The target is Plasmid stabilization system protein.

Target sequence: MTYNIEISEDAYKAFKKLQKKNKKQLEIINKKIKEIMENPNHYKPLRNDMKGIRRVHIDKSFVLTYKIDGNTIIIIDFDHHDKIYLINLILESFE

Starting minibinder sequence: MTIREAWDRLAALLKSGKKIYQDTLRERVRELAVAIGREYPGPRGQRETKRYRRQAREAGSVIELLRVALRLLRLLKALRAEAAAAQ

Backbone model:
């Protein structure tokens, strides 16, 4: 199945900065995006109620998030993994 | 605003899949702190929610604000446990 790809404005801005500050990390991200396009379901969602958001670790410290919307892969964000970890802890803690 | 209503607004923000803006998150955290202080007006509830409101006001990052939110939820759990034990 062939997927279209969309990159959010926030992810685009993050990638644009990486081209200047850390070109090697951007190359790793691009390689991961290609892997995602070949098998979008490989990386599982953290929780079903997060609208099917999936994550891929980039290096040890960063996370790329995406979702699948029909035939489109939407690259949502690129950020430090502590943010994602804290969000999950918060959502689990209210119960 | 009730604690449930404040939580629902914070959770919706965190589940949205969109960028979390610092000012929006700060307001959701403040709403939760205020709601907890209203429901638990005793000395601990008032002192702790006042402290966490200050921390949210002074926070300089989304990560700092998320840590304040987690502290508020831990506080809420403790206050609920105290109330249950008093019954």
């Amino acid at each position: 199945m062939t997927y279209n790809i969309e990159i959010s404005e926030d992810a685009y801005k993050a990638f644009k900065k990486l081209q200047k500050k850390n070109k090697k990390q951007l190359e790793i991200i691009n390689k991961k995006i290609k892997e995602i396009m070949e098998n979008p379901n490989h990386y599982k969602p953290l929780r079903n109620d997060m609208k099917g958001i999936r994550r891929v670790h980039i290096d040890k410290s960063f996370v790329l998030t995406y979702k699948i919307d029909g035939n489109t892969i939407i690259i949502i964000d690129f950020d430090h993994h502590d943010k994602i970890y804290l969000i999950n802890l918060i959502l689990e803690s209210f119960e | 605003m009730t604690i449930r209503e404040a939580w629902d607004r914070l959770a919706a923000l965190l589940k949205s899949g969109k960028k979390i803006y610092q000012d929006t998150l700060r307001e959701r955290v403040r709403e939760l702190a205020v709601a907890i202080g209203r429901e638990y007006p005793g000395p601990r509830g008032q002192r702790e929610t006042k402290r966490y409101r200050r921390q949210a006001r002074e926070a300089g990052s989304v990560i700092e604000l998320l840590r304040v939110a987690l502290r508020l939820l831990r506080l809420l759990k403790a206050l609920r446990a105290e109330a249950a034990a008093a019954q």

Every structure and binding outcome described here was computed, and none was measured in an experiment.

## Round 1: positions 7 and 66

The predicted effect of W7->M + L66->W on affinity was detrimental. In the starting binder, W7 on helix 1 lay against the target's hydrophobic I90, L91 and F94, while L66 on helix 4 sat among target K83, L86, I87 and I90. The variant could not be placed reliably. Tryptophan may have been too bulky for the space around position 66, but neither mutation can be blamed alone. Both were dropped.

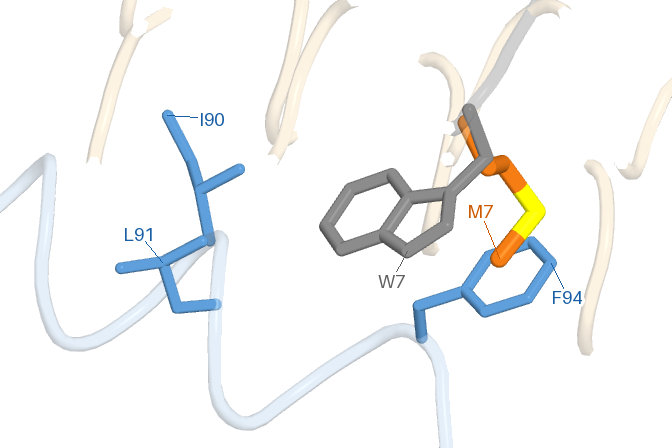
W7->M near target I90, L91 and F94, overlaid on the earlier pose, with the old side chain gray, the new one orange and target residues blue. Dashes in these pictures mark polar contacts in a single prediction; a bond that most other predictions lack is treated as absent in the text.

## Round 2: positions 14, 15 and 66

Benchmarked against the starting design, L14->A + K15->L + L66->A ranked lower for predicted binding. Binder L14 had covered target I87, I90 and L91, and its neighbor K15 had touched L91 and formed a salt bridge with target D49. No dependable pose emerged. Trimming the leucines and removing the charge probably cost both hydrophobic burial and the ion pair, and the starting design stayed.

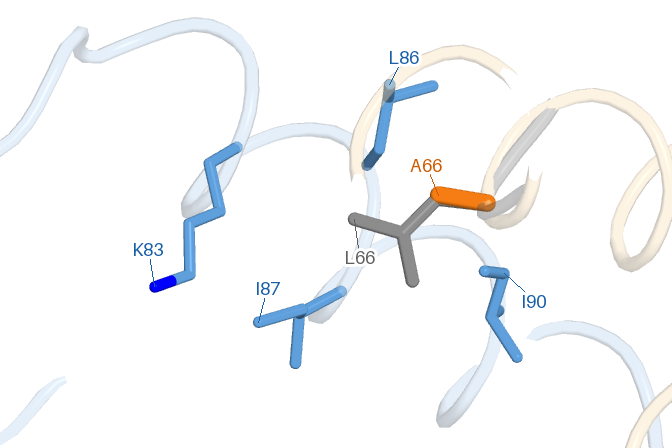
L66->A overlaid on the earlier pose, beside target K83, L86, I87 and I90.

## Round 3: positions 7, 68 and 76

With W7->F + V68->I + L76->R, predicted binding went down. On binder helix 4, V68 had made no consistent contact, whereas L76 had joined W7 against target F94. A charge beside that ring could be unfavorable, as could the altered aromatic at position 7, but the modelled complex was too uncertain to tell. None of these mutations was kept.

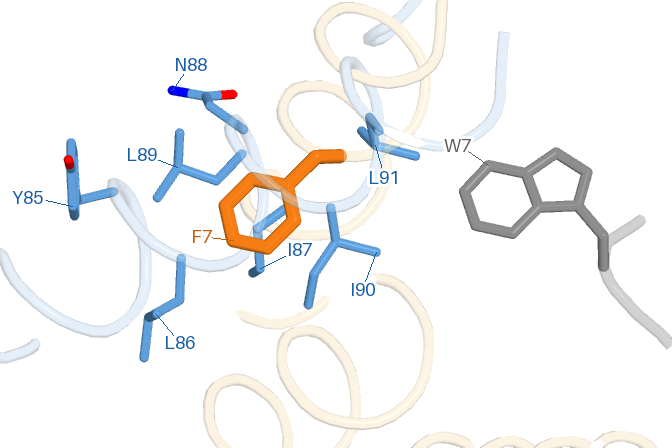
W7->F overlaid on the earlier pose, along the target stretch from Y85 to L91.

## Round 4: position 20

I20->W was predicted to be roughly affinity-neutral. From a binder loop, I20 had only grazed target K83 and I87, and the larger tryptophan rested properly against both. The added contact brought no clear benefit, for reasons the structure did not reveal, so the starting sequence remained the best design so far.

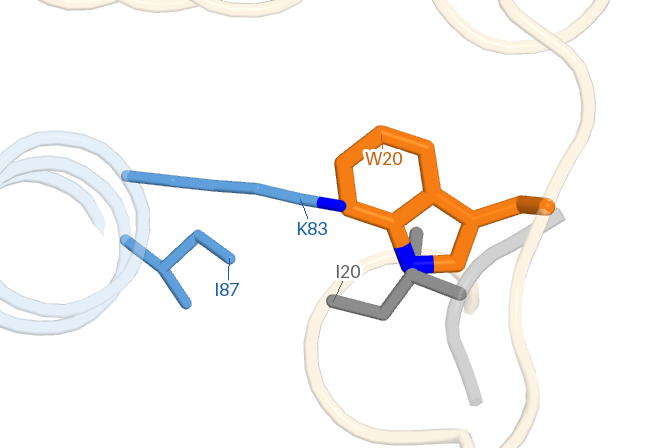
I20->W beside target K83 and I87.

## Round 5: position 7

The expected effect of W7->V on affinity was beneficial. Valine gave up the tryptophan's contacts with target I90 and L91 but held on to F94. Binder L10 and A11 now reached F94 too, and binder K19 formed a salt bridge with target D10. In exchange, binder R4 left target F94 and binder L73 left target S93.

My reading is that the smaller side chain let helix 1 settle more comfortably, sharing the packing among neighboring residues. This variant became the best design so far.

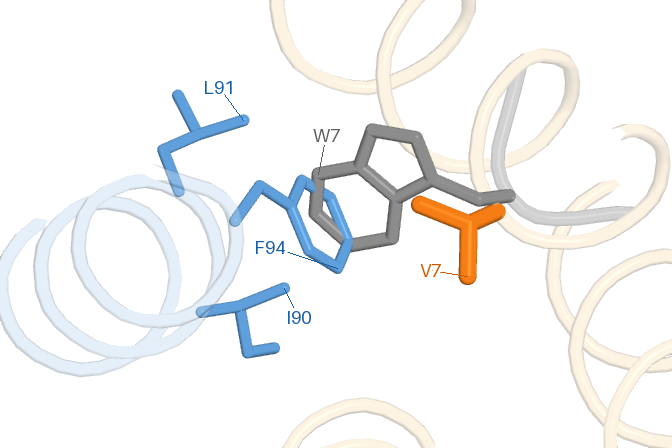
W7->V with target I90, L91 and F94.

## Round 6: positions 7, 10 and 19

Against the best design so far, V7->M + L10->S + K19->L ranked far lower for computed binding. Binder V7 and L10 had both leaned on target F94, and K19 had paired with target D10. Serine offers little to an aromatic ring, and leucine cannot form a salt bridge. These are plausible costs, although the variant gave no trustworthy pose in which to check them. It was discarded.

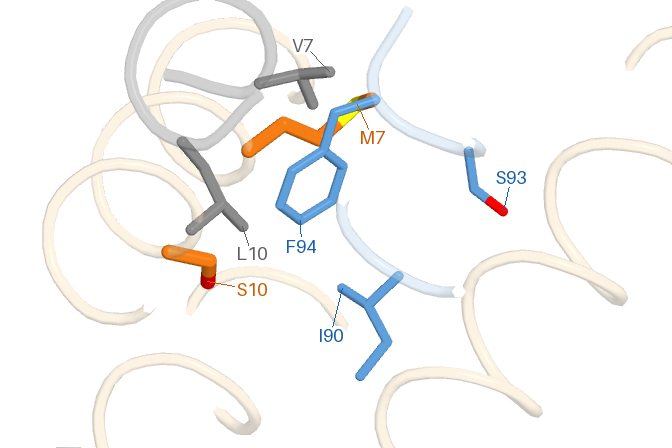
V7->M + L10->S near target I90, S93 and F94.

## Round 7: positions 10 and 14

With L10->Y + L14->I, modelled binding fell sharply. The binder's L10 had met target F94, and its L14 had fitted against target I87, I90 and L91. Tyrosine adds bulk, while isoleucine branches closer to the backbone than leucine, so either could have spoiled the fit along helix 1. The new contacts could not be established, and both leucines stayed.

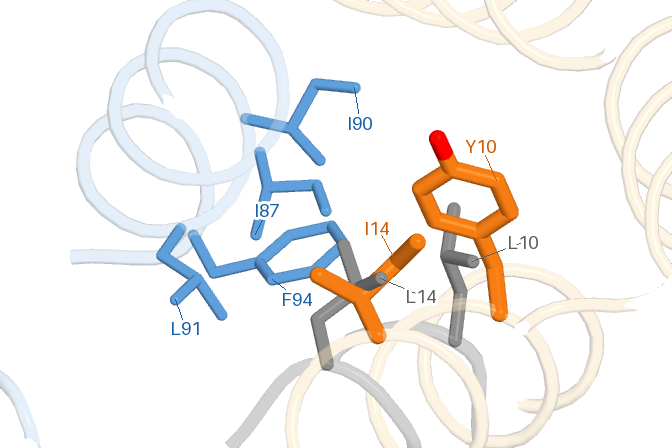
L10->Y + L14->I with target I87, I90, L91 and F94.

## Round 8: positions 62 and 63

V62->W + I63->N was predicted to be strongly affinity-reducing. On binder helix 4, V62 had rested against target K83, and I63 against target D82 and K83. Even charged residues offer carbon atoms for packing, and compact aliphatic side chains may suit this spot better than a large ring or a polar amide. No convincing bound arrangement was found, and the pair was dropped.

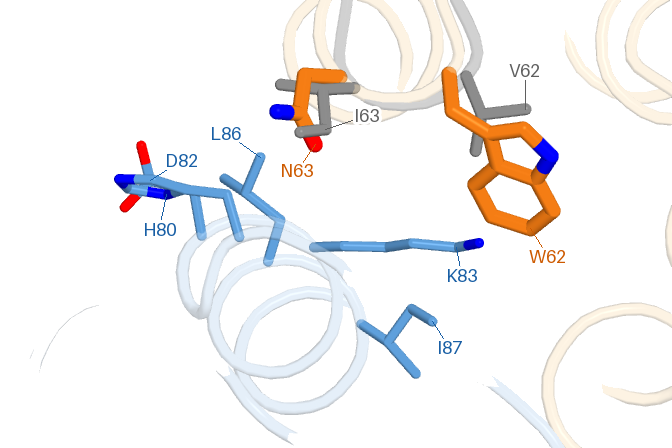
V62->W + I63->N overlaid on the earlier pose, near target H80, D82, K83, L86 and I87.

## Round 9: positions 11, 14 and 70

The computed effect of A11->E + L14->V + L70->I on affinity was severely detrimental. Binder A11 had touched target F94, L14 had covered target I87, I90 and L91, and L70 had lain against target L89 and I90. The variant's placement was uncertain, but I suspect this hydrophobic surface coped poorly with an added carboxylate and reshaped packing together. Nothing was carried forward.

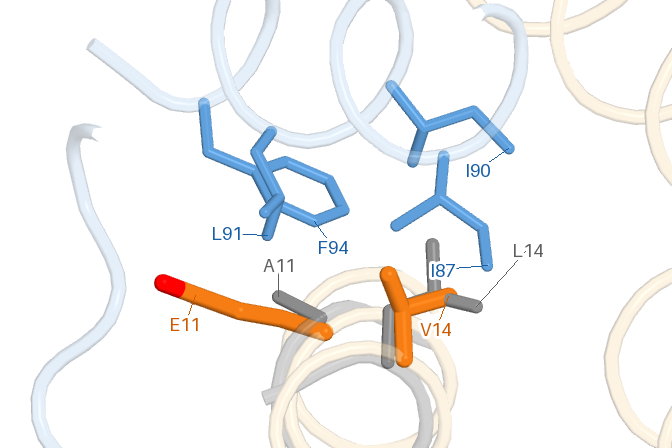
A11->E + L14->V beside target I87, I90, L91 and F94.

## Round 10: positions 15 and 76

Compared with the best design so far, K15->R + L76->P ranked higher for predicted binding. Binder R15 preserved the salt bridge to target D49 and the packing against L91, despite lying near the positive charge of target R47. Binder L76 had by now no persistent contact, and proline made none either.

Elsewhere, binder G17 gained a backbone hydrogen bond to target K67 and binder I20 settled against target I87, while binder L10 let go of F94. The loop may have been repositioned by the arginine, or indirectly by proline disturbing helix 4. Their contributions cannot be separated, and both were carried forward.

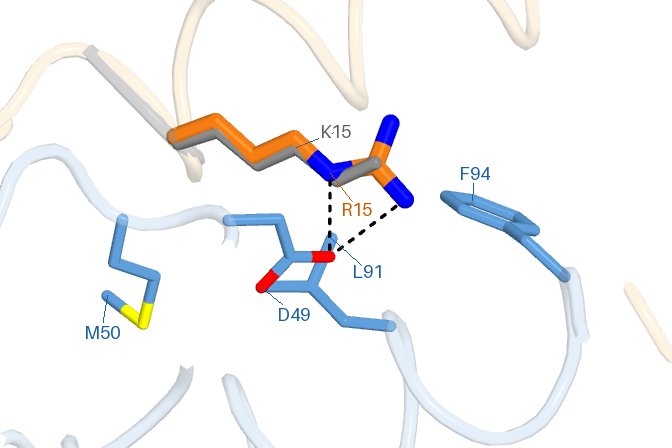
K15->R with target D49, M50, L91 and F94.

## Round 11: positions 10, 18 and 21

L10->I + K18->R + Y21->R came out as affinity-enhancing in the prediction. Binder position 10 had no stable contact before or after. In the binder loop, K18 had brushed target I76 and R18 brushed both I53 and I76, while R21 lost the tyrosine's faint contact with target D10.

These small changes do not explain the gain. Extra positive charge near the target's acidic D10 and D77 might have helped, but that is conjecture. All three mutations were kept.

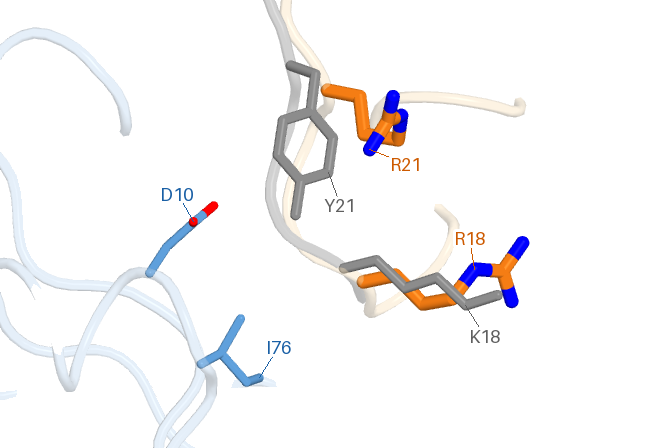
K18->R + Y21->R near target D10 and I76.

## Round 12: position 7

The predicted effect of V7->F on affinity was strongly detrimental. Phenylalanine reached target I90 as well as F94, and binder R4 and L73 regained their original contacts with target F94 and S93, respectively. However, binder A11 came off F94, I20 came off target I87, and K19 lost a salt bridge it had by then formed with target D77.

This partly reversed round 5, suggesting that a large ring here gains local contact at the expense of the seating of helix 1 and the loop. Valine stayed.

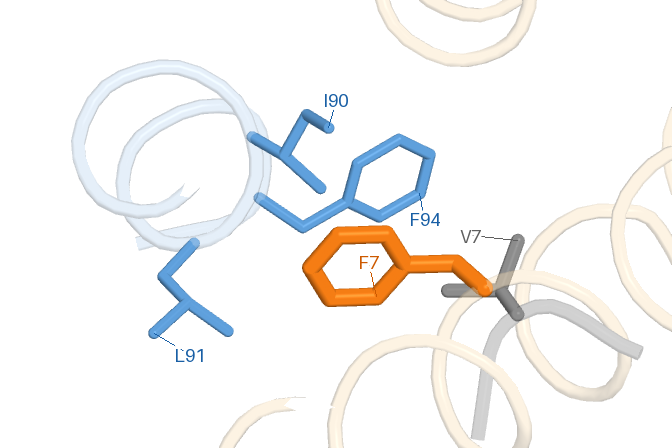
V7->F beside target I90, L91 and F94.

## Round 13: position 67

Benchmarked against the best design so far, R67->Y ranked far lower for modelled binding. R67, on binder helix 4, had lain along target L86 while forming a salt bridge with target D82. Tyrosine kept the L86 contact but could not supply the charge. Since this mutation came alone, the lost ion pair is the likeliest explanation, and arginine was retained.

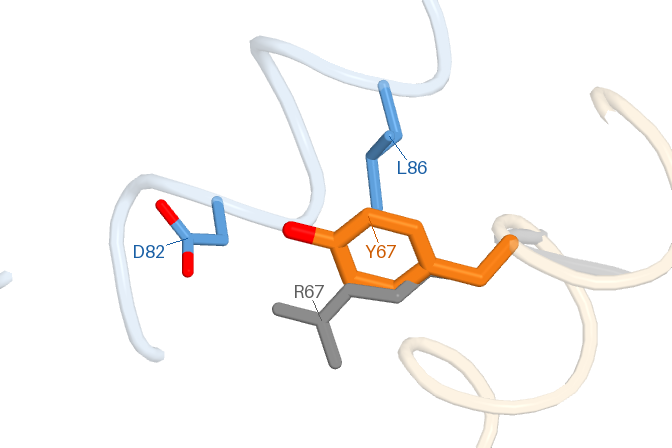
R67->Y with target D82 and L86.

## Round 14: positions 20 and 70

With I20->S + L70->W, expected binding dropped steeply. Binder I20 had contacted target I87, and binder L70 had contacted target L89 and I90. Serine may have left I87 poorly covered while tryptophan crowded the target helix, though without a reliable pose neither idea could be checked. Both mutations were set aside.

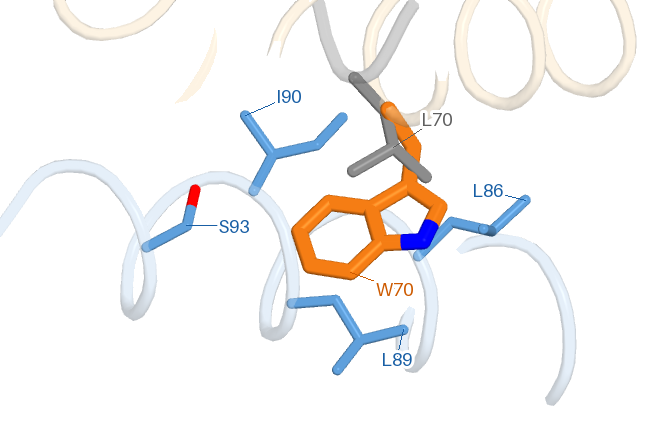
L70->W near target L86, L89, I90 and S93.

## Round 15: positions 50 and 63

K50->E + I63->R was computed to be strongly affinity-reducing. K50, on binder helix 3, had no regular contact with the target, whereas I63 had sat against target D82 and K83. Arginine there might have been repelled by K83 or fitted poorly, and the charge reversal at 50 could have affected the binder itself. The complex was not modelled with confidence, and neither mutation was adopted.

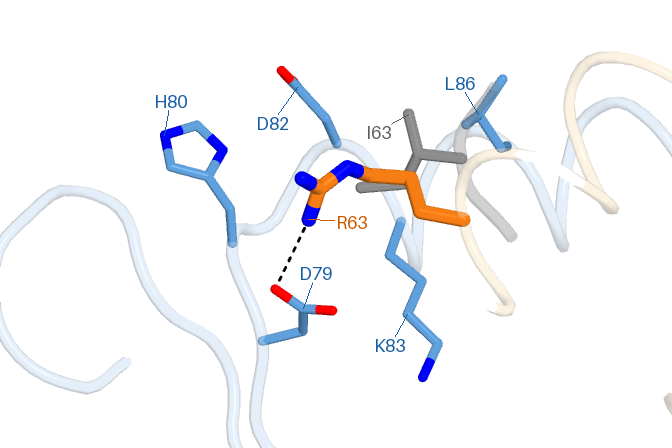
I63->R among target D79, H80, D82, K83 and L86.

## Round 16: positions 8, 15 and 33

The expected effect of D8->Q + R15->K + A33->K on affinity was severely detrimental. Of these binder residues, only R15 had consistently engaged the target, at D49 and L91; D8 on helix 1 and A33 on helix 2 had not. The variant had no well-defined pose. Lysine had made the same salt bridge in earlier designs, so the contacts do not explain so large a loss. The mutations were dropped.

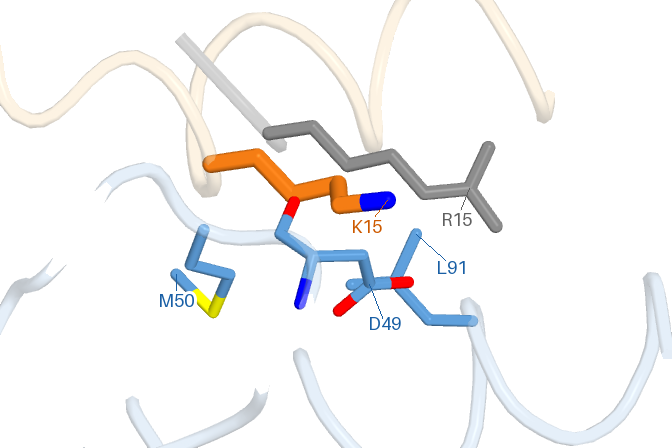
R15->K overlaid on the earlier pose, beside target D49, M50 and L91.

## The resulting design

The best design overall came from round 11 and carried W7->V + L10->I + K15->R + K18->R + Y21->R + L76->P. It ranked far above the start for predicted binding, and its interface was modelled with confidence.

Final sequence: MTIREAVDRIAALLRSGRKIRQDTLRERVRELAVAIGREYPGPRGQRETKRYRRQAREAGSVIELLRVALRLLRLPKALRAEAAAAQ

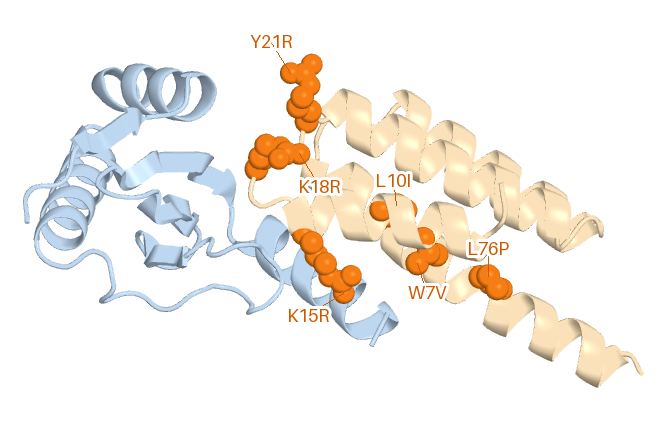
The whole final complex, with the target pale blue, the binder pale orange and side chains that differ from the start as orange spheres.

## What this target wants

The predictions favor a binder that covers the target's helical L86, I87, L89, I90, L91 and F94 with modestly sized aliphatic side chains. Binder L14, L66, L70 and L73 form the center, with small V7 and A11 against target F94, I20 against target I87, and V62 and I63 beside target K83.

Around that patch, they favor positive side chains facing target aspartates: binder R15 with D49, K19 with D10 and D77, and R67 with D82. Only the last was probed by a lone mutation. The backbone of binder G17 adds a hydrogen bond to target K67.

The clearest things to avoid are a large aromatic at binder position 7 and loss of the arginine at 67. Every variant that altered binder L14, I63, L66 or L70 also had weaker predicted binding, although always in company with other mutations. Extra contact from a bigger side chain was a poor guide, bringing no predicted gain at position 20 and a large predicted loss at position 7.